Refining an antibody against an SCP2 domain

The target was an SCP2 domain-containing protein from an Anaerolineales bacterium. The site was a largely helical surface with exposed hydrophobic side chains, bordered by a short strand and a loop.

Target sequence: MMAYRDEAHLYACLRELFAQIESDLPQAMDSMLKAKLCIRFDCSEPNAELTINARKRPLQIDYGRSAHRPDLDIDMTGDALHQILLGNLSLTKAVGSKKVKPKGPVWKVMALADLFTHAQKIYPDIFAAQ

Starting antibody Fv: VH: QVQLQESGPGLVKPSETLSLTCTVSGFSLSNYVLHWVRQAPGKGLEWLGVILPGIGTVYNTPFTSRLTISVDTSKNQFSLKLSSVTAADTAVYYCARLDPDSDVHWGQGTLVTVSS VL: EIVLTQSPDFQSVTPKEKVTITCRASQSVNEWLHWYQQKPDQSPKLLIKHGTTLQSGIPSRFSGSGSGTDFTLTINSLEAEDAATYYCQQDNSFPLTFGQGTKLEIK

Predicted complex (target, then binder):
């Protein structure tokens, strides 16, 4: 069974997640902002796309297609994203098992550590409410 | 100034565990990704894996069952352990930072020979 | 995994000549391809990053071109100190991979 019903459900969860990060946990984005990274997440099942552009402050998040060219492209399923955000699947294990397929300077996935560490604290409640 | 120095036994017997340490200076371990790369004598470079401190590791596929990469921040050290070695594991082993946009820095390398 | 195939494996070259080394990737690596120089008993040294960008401190006789699957390292007017083995390396995809190397010797 897929964690996200459709693209709209995935975006609703992520919009609320990033809204709460901005208001309550802005430090979750510090590593990406320091590295000035633009990262695209390309999800399947459901098909969805998210681009986090941290090249400038404040960072910008595009839901769907983005005009920004990413430095790092990450392919994954919606279920893999869900399990990472729950803290049930580590990012590095997901990369090693090819459940998450980064392209670009792939070792730069380290910049996501702060995001996922902080997101795991609030995401379960957000998902349950959507 | 950034420095990386590999150390460990130069000779390891077949079937035993190869154990290496990378001692670092000039930067904080917790802030940097570290790679291990090896080079068999007269051969090319082979990437072994990477450690992201506080996050985890990614290993090259042939090594996933034998390789452990770890960090000890209290000692400013990264470590590599490769179990069940054979003569095919004879190589110069390097620890390295491989970020072209900030700093590419290789240790000087240490030769490990696997021989009875 | 992405295989990087260099050509030639070996070349003996007269000083001041132009040298061209190619690297072909089995799949696109976009611009995430880097060139290293390794002299005997030394660690690799970064020459070119992102296919085309000369690393700070590297002589301007070195240049890189290409993207995607076909990349070229060029040494204009070779000097004796350029005798070394040259490797291309990609970090577009795990695992990180290197080409098999190209050894240059000076005649």
């Amino acid at each position: 069974m897929m964690a996200y019903r459709d693209e709209a459900h995935l975006y609703a969860c992520l919009r609320e997640l990033f809204a709460q990060i901005e208001s309550d946990l802005p430090q979750a984005m510090d590593s990406m902002l320091k590295a000035k990274l633009c990262i695209r997440f390309d999800c399947s099942e459901p098909n969805a796309e998210l681009t986090i552009n941290a090249r400038k402050r404040p960072l910008q998040i595009d839901y769907g297609r983005s005009a920004h060219r990413p430095d790092l492209d990450i392919d994954m399923t919606g279920d893999a994203l869900h399990q990472i955000l729950l803290g049930n699947l580590s990012l590095t294990k997901a990369v090693g098992s090819k459940k998450v397929k980064p392209k670009g300077p792939v070792w730069k996935v380290m910049a996501l550590a702060d995001l996922f560490t902080h997101a795991q604290k609030i995401y379960p409640d957000i998902f349950a409410a959507q | 100034q950034v420095q990386l120095q590999e150390s460990g036994p130069g000779l390891v017997k077949p079937s035993e565990t190869l154990s290496l340490t990378c001692t670092v200076s000039g930067f904080s371990l917790s802030n940097y990704v570290l790679h291990w790369v090896r080079q068999a004598p007269g051969k090319g470079l082979e990437w072994l894996g990477v450690i992201l401190p506080g996050i985890g590791t990614v290993y090259n596929t042939p090594f996933t069952s034998r390789l452990t990469i770890s960090v000890d921040t209290s000692k400013n050290q990264f470590s590599l352990k490769l179990s069940s070695v054979t003569a095919a594991d004879t190589a110069v082993y390097y620890c390295a930072r491989l970020d072209p946009d900030s700093d590419v820095h290789w240790g000087q390398g240490t030769l490990v020979t696997v021989s009875s | 995994e992405i295989v990087l195939t260099q050509s030639p494996d070996f070349q003996s070259v007269t000083p001041k000549e132009k040298v061209t080394i190619t690297c072909r990737a089995s799949q696109s690596v976009n611009e995430w391809l880097h060139w290293y120089q390794q002299k005997p008993d030394q660690s690799p040294k970064l020459l070119i990053k992102h296919g085309t960008t000369l690393q700070s401190g590297i002589p301007s006789r070195f240049s890189g071109s290409g993207s995607g699957t076909d990349f070229t390292l060029t040494i204009n007017s070779l000097e004796a100190e350029d005798a070394a083995t040259y490797y291309c390396q990609q970090d577009n995809s795990f695992p990180l991979t290197f080409g098999q190397g190209t050894k240059l010797e000076i005649k």

All structures and binding outcomes here were computed, and none was measured in an assay. Antibody residues carry H: or L: for the heavy or light chain, and target residues have no prefix. Numbering is sequential along each chain, not by an antibody scheme.

At the start, CDR-H2 lay against Thr92, Val95, Met110 and Ala113, CDR-L3 followed the stretch from Pro102 to Trp107, and both chains touched Trp107. Each trial modified the best design so far, called the working design, and was compared with it.

Trial 1 combined H:Val58Ile, H:Ser102Gly and L:Asn92Tyr. The valine rested on Thr92 and Val95, the serine had no lasting contact, and the asparagine hydrogen-bonded to Gly104. When these substitutions went in, predicted affinity rose, and the variant became the working design. H:Ile58 kept the same partners and H:Gly102 stayed free, while L:Tyr92 retained the backbone bond to Gly104 and lay against Lys103 and Gly104. Nearby contacts rearranged, and H:Asp101 lost its salt bridge to Lys108. The ring's added packing may have helped, but no substitution was isolated.

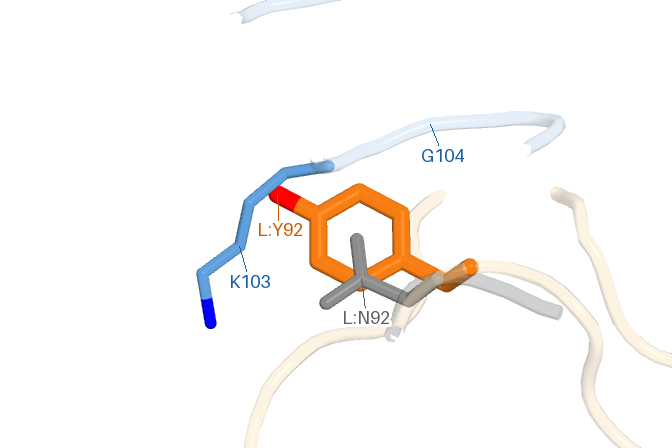
L:Asn92Tyr beside Lys103 and Gly104, with the old side chain gray, the new one orange and target residues blue. Only one of the repeated predictions is pictured each time, with dashes for its possible hydrogen bonds; the text follows the consensus of the predictions, so the two can differ.

Trial 2 made H:Leu52Gln, H:Ile58Asn and L:Tyr92Asn. The leucine grazed Thr92 and Val109, the isoleucine met Thr92 and Val95, and the tyrosine covered Lys103 and Gly104. With these included, the binder was predicted to fall far short of the working design. Its pose shifted, and the new residues made only glancing contacts. Exchanging hydrophobic surface for polar amides probably removed packing that had held it in place.

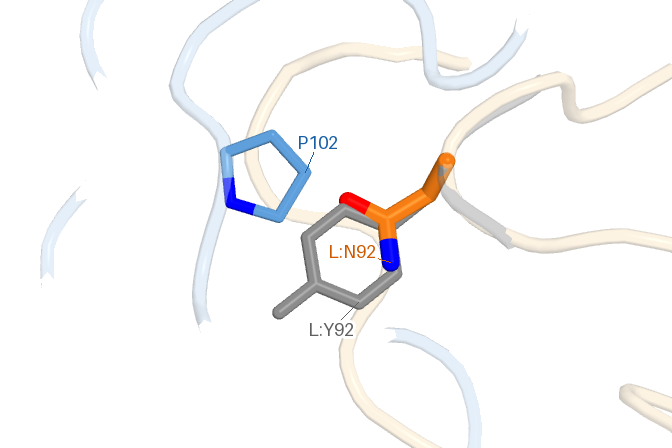
L:Tyr92Asn near Pro102, with the earlier binder overlaid on the variant.

Trial 3 tested H:Leu52Phe alone, replacing the leucine that skimmed Thr92 and Val109. Set against the working design, its predicted binding was judged better, and it was kept. The phenylalanine pressed against Trp107 and Met110, suggesting that the larger ring reached nonpolar surface that leucine covered poorly.

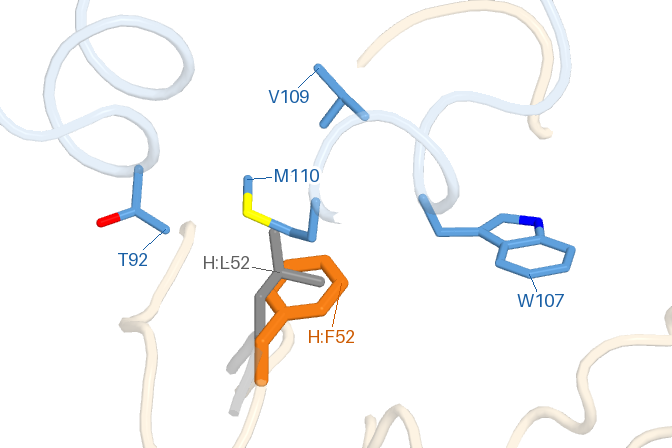
H:Leu52Phe among Thr92, Trp107, Val109 and Met110.

Trial 4 made H:Ile58Tyr, where isoleucine sat on Thr92 and Val95. Through this substitution, modelled affinity fell sharply. The tyrosine met Val95 and Gly96 but left Thr92, and L:Phe94 lost Pro102. Despite new polar contacts elsewhere, the ring was probably too bulky for this spot.

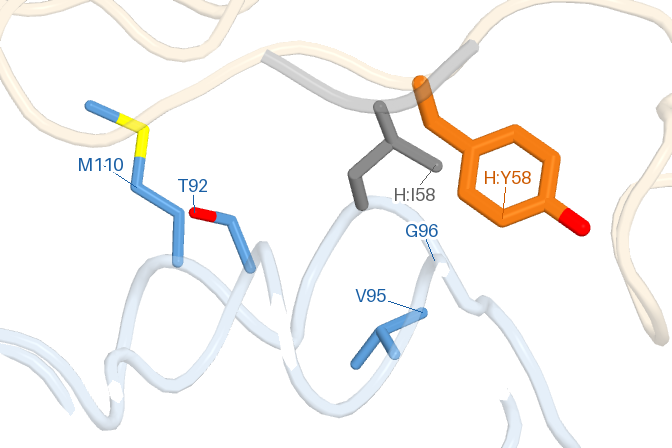
H:Ile58Tyr with Thr92, Val95, Gly96 and Met110.

Trial 5 made H:Gly54Lys at a position with no stable target contact. Once it was introduced, the predicted interaction stayed about the same, and the working design stood. The lysine found no partner either and probably faced solvent.

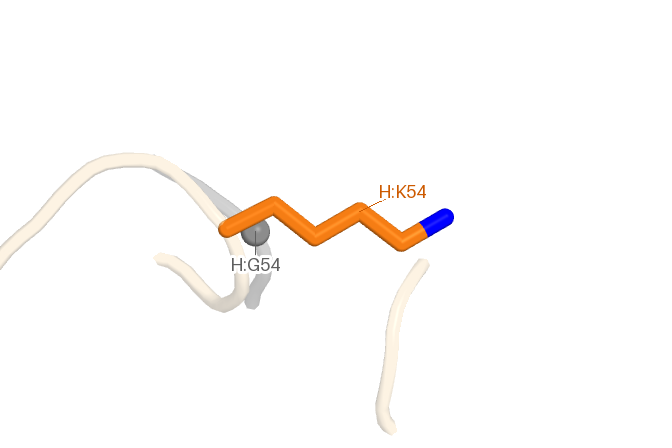
H:Gly54Lys, with no target residue near enough to draw.

Trial 6 combined H:Gly56Tyr, H:Leu98Tyr and L:Asp91Arg. The glycine brushed Thr92, the leucine touched Trp107, and the aspartate hydrogen-bonded to Trp107 and, backbone to backbone, to Val106. When these went in, predicted affinity dropped steeply. The variant could not be placed reliably, so its contacts were unknown. Crowding by the larger side chains was plausible but unconfirmed.

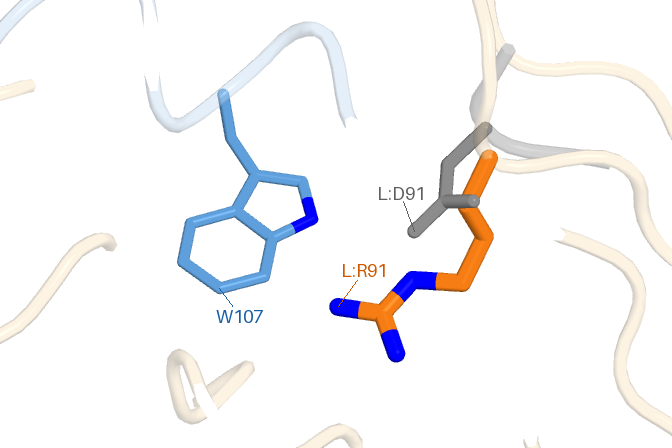
L:Asp91Arg near Trp107, with the variant overlaid on the earlier design's pose.

Trial 7 replaced that same aspartate, beside Val106 and Trp107, through L:Asp91His. With it included, the binder was expected to track the working design closely, and it was not adopted. Histidine kept the backbone bond and packing against Trp107 but lost the hydrogen bond to Trp107. New contacts to that tryptophan from H:Pro100 and L:Trp32 may have compensated.

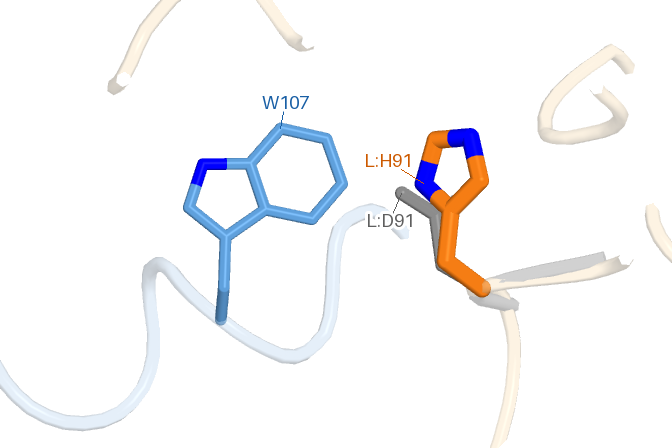
L:Asp91His beside Trp107.

Trial 8 made L:Phe94Val, replacing a ring that spanned Val95, Pro102 and Val106. Compared with the working design, its modelled binding was judged far worse. Valine reached only Val106, and L:Asp91 lost its hydrogen bonds to Val106 and Trp107. The ring probably both covered this hydrophobic patch and steadied CDR-L3.

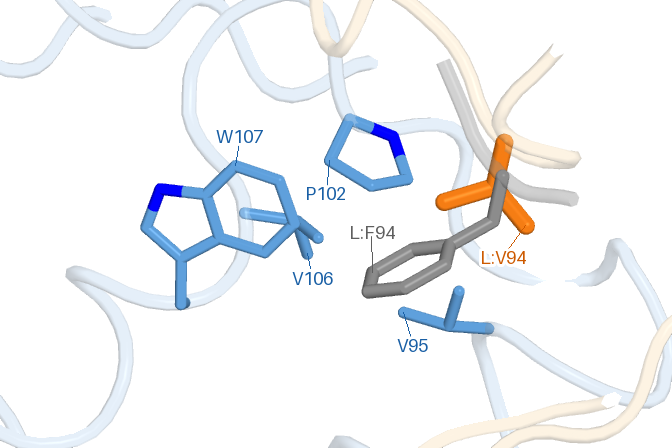
L:Phe94Val with Val95, Pro102, Val106 and Trp107.

Trial 9 combined H:Ile55Leu, H:Thr57Pro and H:Leu98Thr. The isoleucine lay on Met110 and Ala113, the threonine grazed Thr92, and the leucine met Trp107. Through these changes, computed affinity held steady, and none was kept. Each replacement retained its predecessor's partners, which may explain the tie, although H:Leu55 added a backbone hydrogen bond to Thr92.

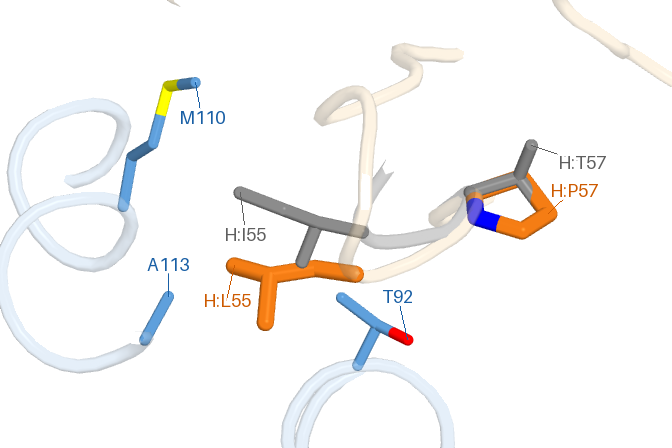
H:Ile55Leu and H:Thr57Pro near Thr92, Met110 and Ala113.

Trial 10 made H:Thr57Pro, L:Asp91Tyr and L:Tyr92Asn. The old residues respectively brushed Thr92, bonded to Val106 and Trp107, and covered Lys103 and Gly104. Once these were introduced, the predicted interaction weakened. The proline still skimmed Thr92. L:Tyr91 lay against Pro105 and Trp107 without the hydrogen bond to Trp107, and L:Asn92 bonded to Gly104 without the tyrosine's packing. Losing that packing would fit trials 1 and 2, though the effects could not be separated.

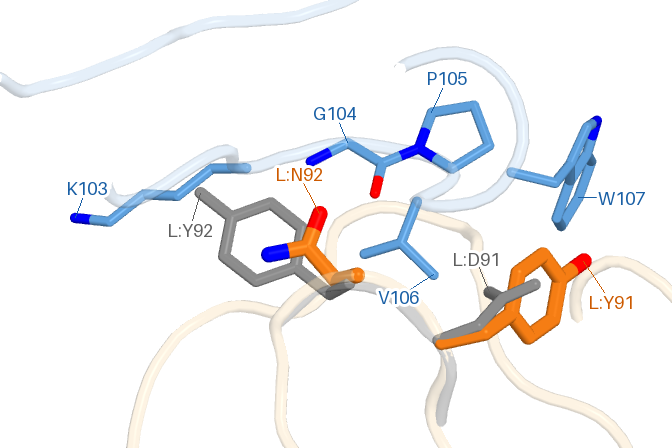
L:Asp91Tyr and L:Tyr92Asn along the stretch from Lys103 to Trp107.

Trial 11 made L:Trp32Met, where tryptophan rested on Gly104 and Pro105. When methionine went in, predicted affinity held, and the working design stood. The same contacts persisted, suggesting that a flexible nonpolar chain could do the ring's job.

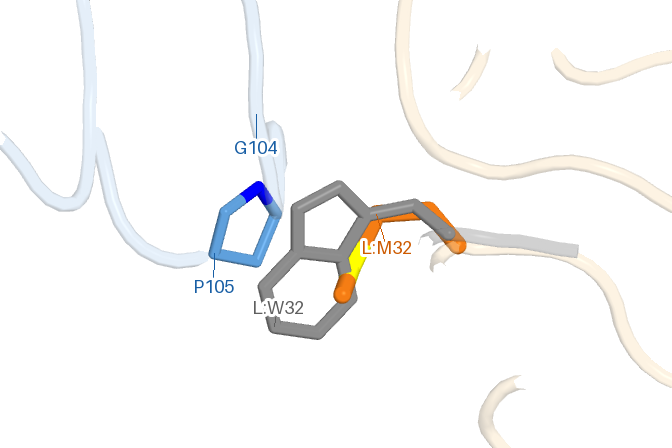
L:Trp32Met beside Gly104 and Pro105.

Trial 12 combined H:Thr57Asn, H:Ile58Pro and H:Asp99Pro. The isoleucine sat on Thr92 and Val95, while the threonine lightly touched Thr92 and the aspartate grazed Trp107. With these included, the binder was predicted to underperform the working design by a wide margin. No dependable pose emerged to explain why. Proline restricts the backbone and may have distorted the loops.

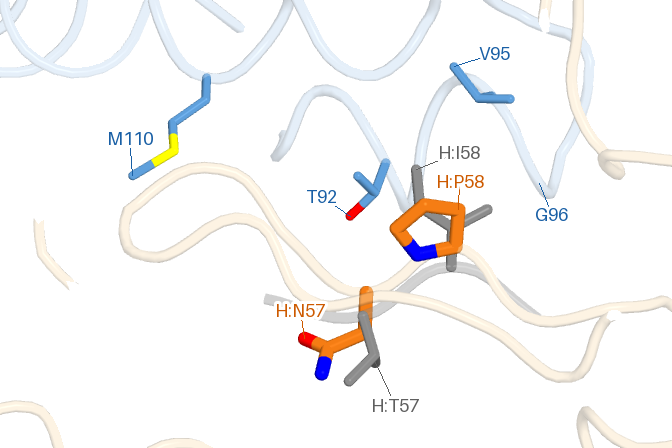
H:Ile58Pro and H:Thr57Asn with Thr92, Val95, Gly96 and Met110.

Trial 13 made H:Ile55Leu, H:Leu98Thr and H:Pro100Leu. The isoleucine met Met110 and Ala113, the leucine met Trp107, and the proline skimmed Trp107 and Lys108. Against the working design, predicted binding was judged equivalent, and the variant was set aside. H:Leu55 traded Met110 for Thr92 while the other positions kept their partners, apparently an even exchange.

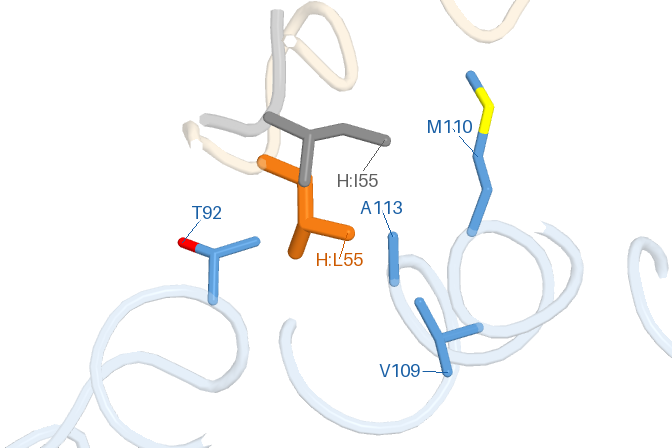
H:Ile55Leu among Thr92, Val109, Met110 and Ala113.

Trial 14 combined H:Gly54Lys, H:Ile55Leu and L:Asp91His. The glycine had no regular partner, the isoleucine touched Met110 and Ala113, and the aspartate bonded to Val106 and Trp107. Through these substitutions, modelled affinity rose, and the variant became the working design. H:Leu55 nestled among Leu91, Thr92, Val109 and Ala113, and both it and H:Thr57 made backbone hydrogen bonds to Thr92. H:Lys54 grazed Ala113, and L:His91 behaved as in trial 7. Each substitution had appeared before without a gain, so the benefit probably came from their combination, perhaps by seating CDR-H2 more snugly.

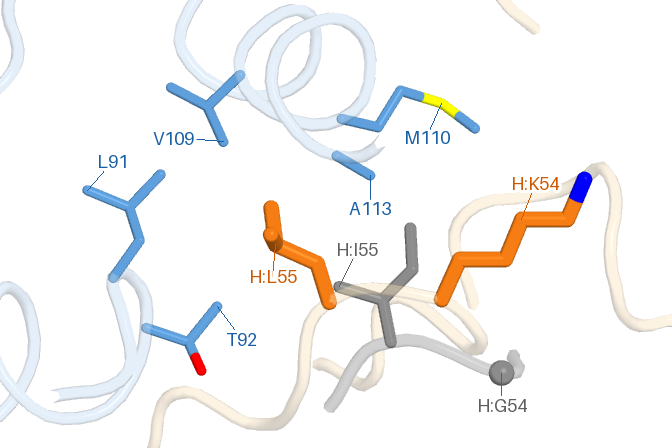
H:Ile55Leu and H:Gly54Lys with Leu91, Thr92, Val109, Met110 and Ala113.

Trial 15 made H:Leu98Gly, removing a side chain that lay against Trp107. Once it was introduced, the predicted interaction persisted at about the same strength, and leucine was retained. Glycine made no lasting contact, suggesting that the other residues around Trp107 were sufficient.

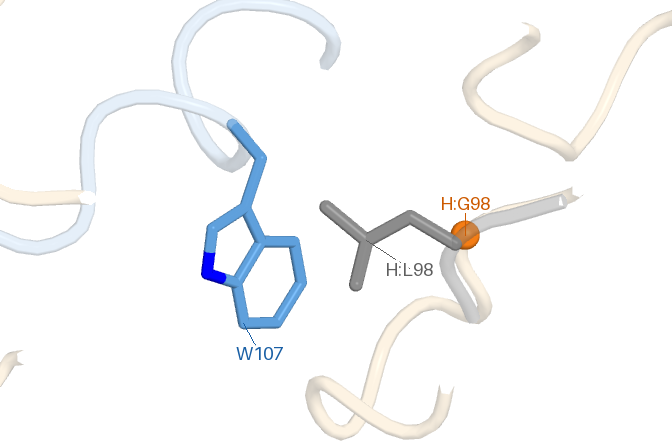
H:Leu98Gly beside Trp107.

Trial 16 combined H:Thr57Pro, H:Pro100Leu and L:Trp32Asn. The threonine and proline made backbone hydrogen bonds to Thr92 and Trp107 respectively, and the tryptophan touched Gly104, Pro105 and Trp107. When these went in, computed affinity held, and the working design stood. H:Leu100 added packing against Ala35, Lys108 and Met110, and H:Lys54 formed a salt bridge with Asp114. However, H:Pro57 lacked the Thr92 bond, L:Asn32 missed Trp107, and H:Leu55 lost some packing. Gains and losses may have cancelled.

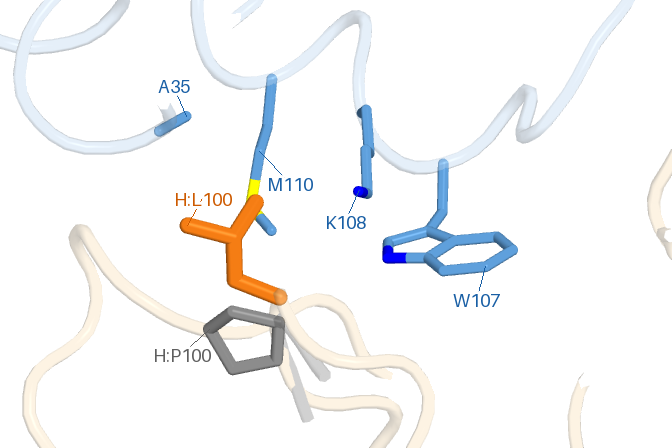
H:Pro100Leu with Ala35, Trp107, Lys108 and Met110.

Trial 17 made H:Thr57Gln, where threonine formed a backbone hydrogen bond to Thr92. With it included, the binder was expected to roughly match the working design, and it was not adopted. Glutamine kept the bond, which probably depended little on the threonine side chain.

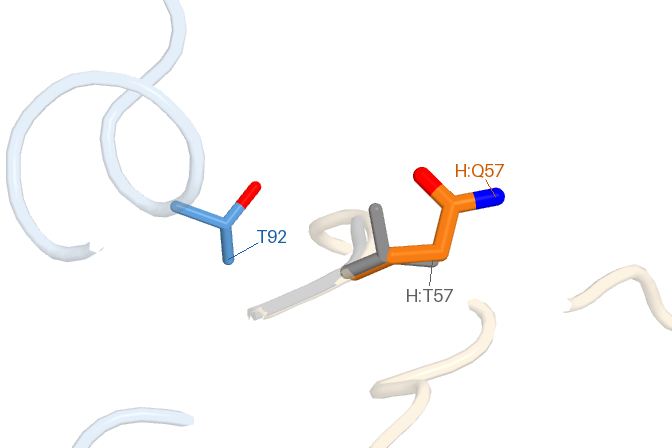
H:Thr57Gln beside Thr92.

The best design overall came from trial 14 and was predicted to bind far better than the start. It carried H:Leu52Phe, H:Gly54Lys, H:Ile55Leu, H:Val58Ile, H:Ser102Gly, L:Asp91His and L:Asn92Tyr.

Final sequence: VH: QVQLQESGPGLVKPSETLSLTCTVSGFSLSNYVLHWVRQAPGKGLEWLGVIFPKLGTIYNTPFTSRLTISVDTSKNQFSLKLSSVTAADTAVYYCARLDPDGDVHWGQGTLVTVSS VL: EIVLTQSPDFQSVTPKEKVTITCRASQSVNEWLHWYQQKPDQSPKLLIKHGTTLQSGIPSRFSGSGSGTDFTLTINSLEAEDAATYYCQQHYSFPLTFGQGTKLEIK

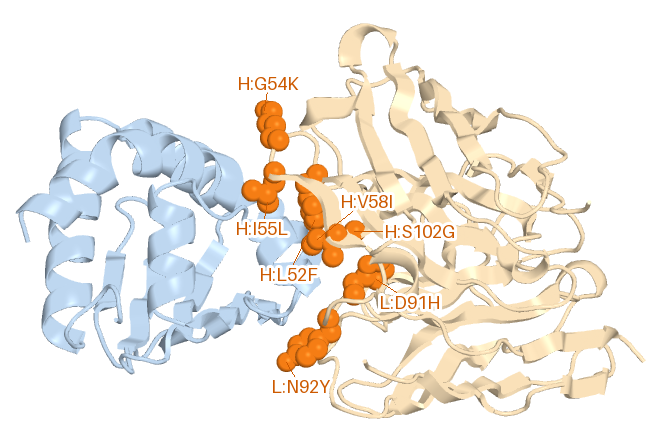
The whole final complex, with the target pale blue, the binder pale orange and side chains that differ from the start as orange spheres.

For this target, the predictions favored well-fitted hydrophobic packing, supported by backbone hydrogen bonds to Thr92, Gly104, Val106 and Trp107. The clearest preferences were for aromatic rings at H:Phe52, against Trp107 and Met110, and at L:Phe94, across Val95, Pro102 and Val106, along with a compact branched side chain at H:Ile58. Combined substitutions also supported L:Tyr92 over Lys103 and Gly104, and H:Leu55 together with H:Lys54 and L:His91. H:Thr57, H:Leu98 and L:Trp32 each tolerated a change. The predictions argued against shrinking L:Phe94 or putting a bulky ring in place of H:Ile58. Less certainly, they also disfavored polar amides at the hydrophobic CDR-H2 contacts, several enlargements at once around Trp107 and Thr92, and prolines replacing H:Ile58 and H:Asp99 together.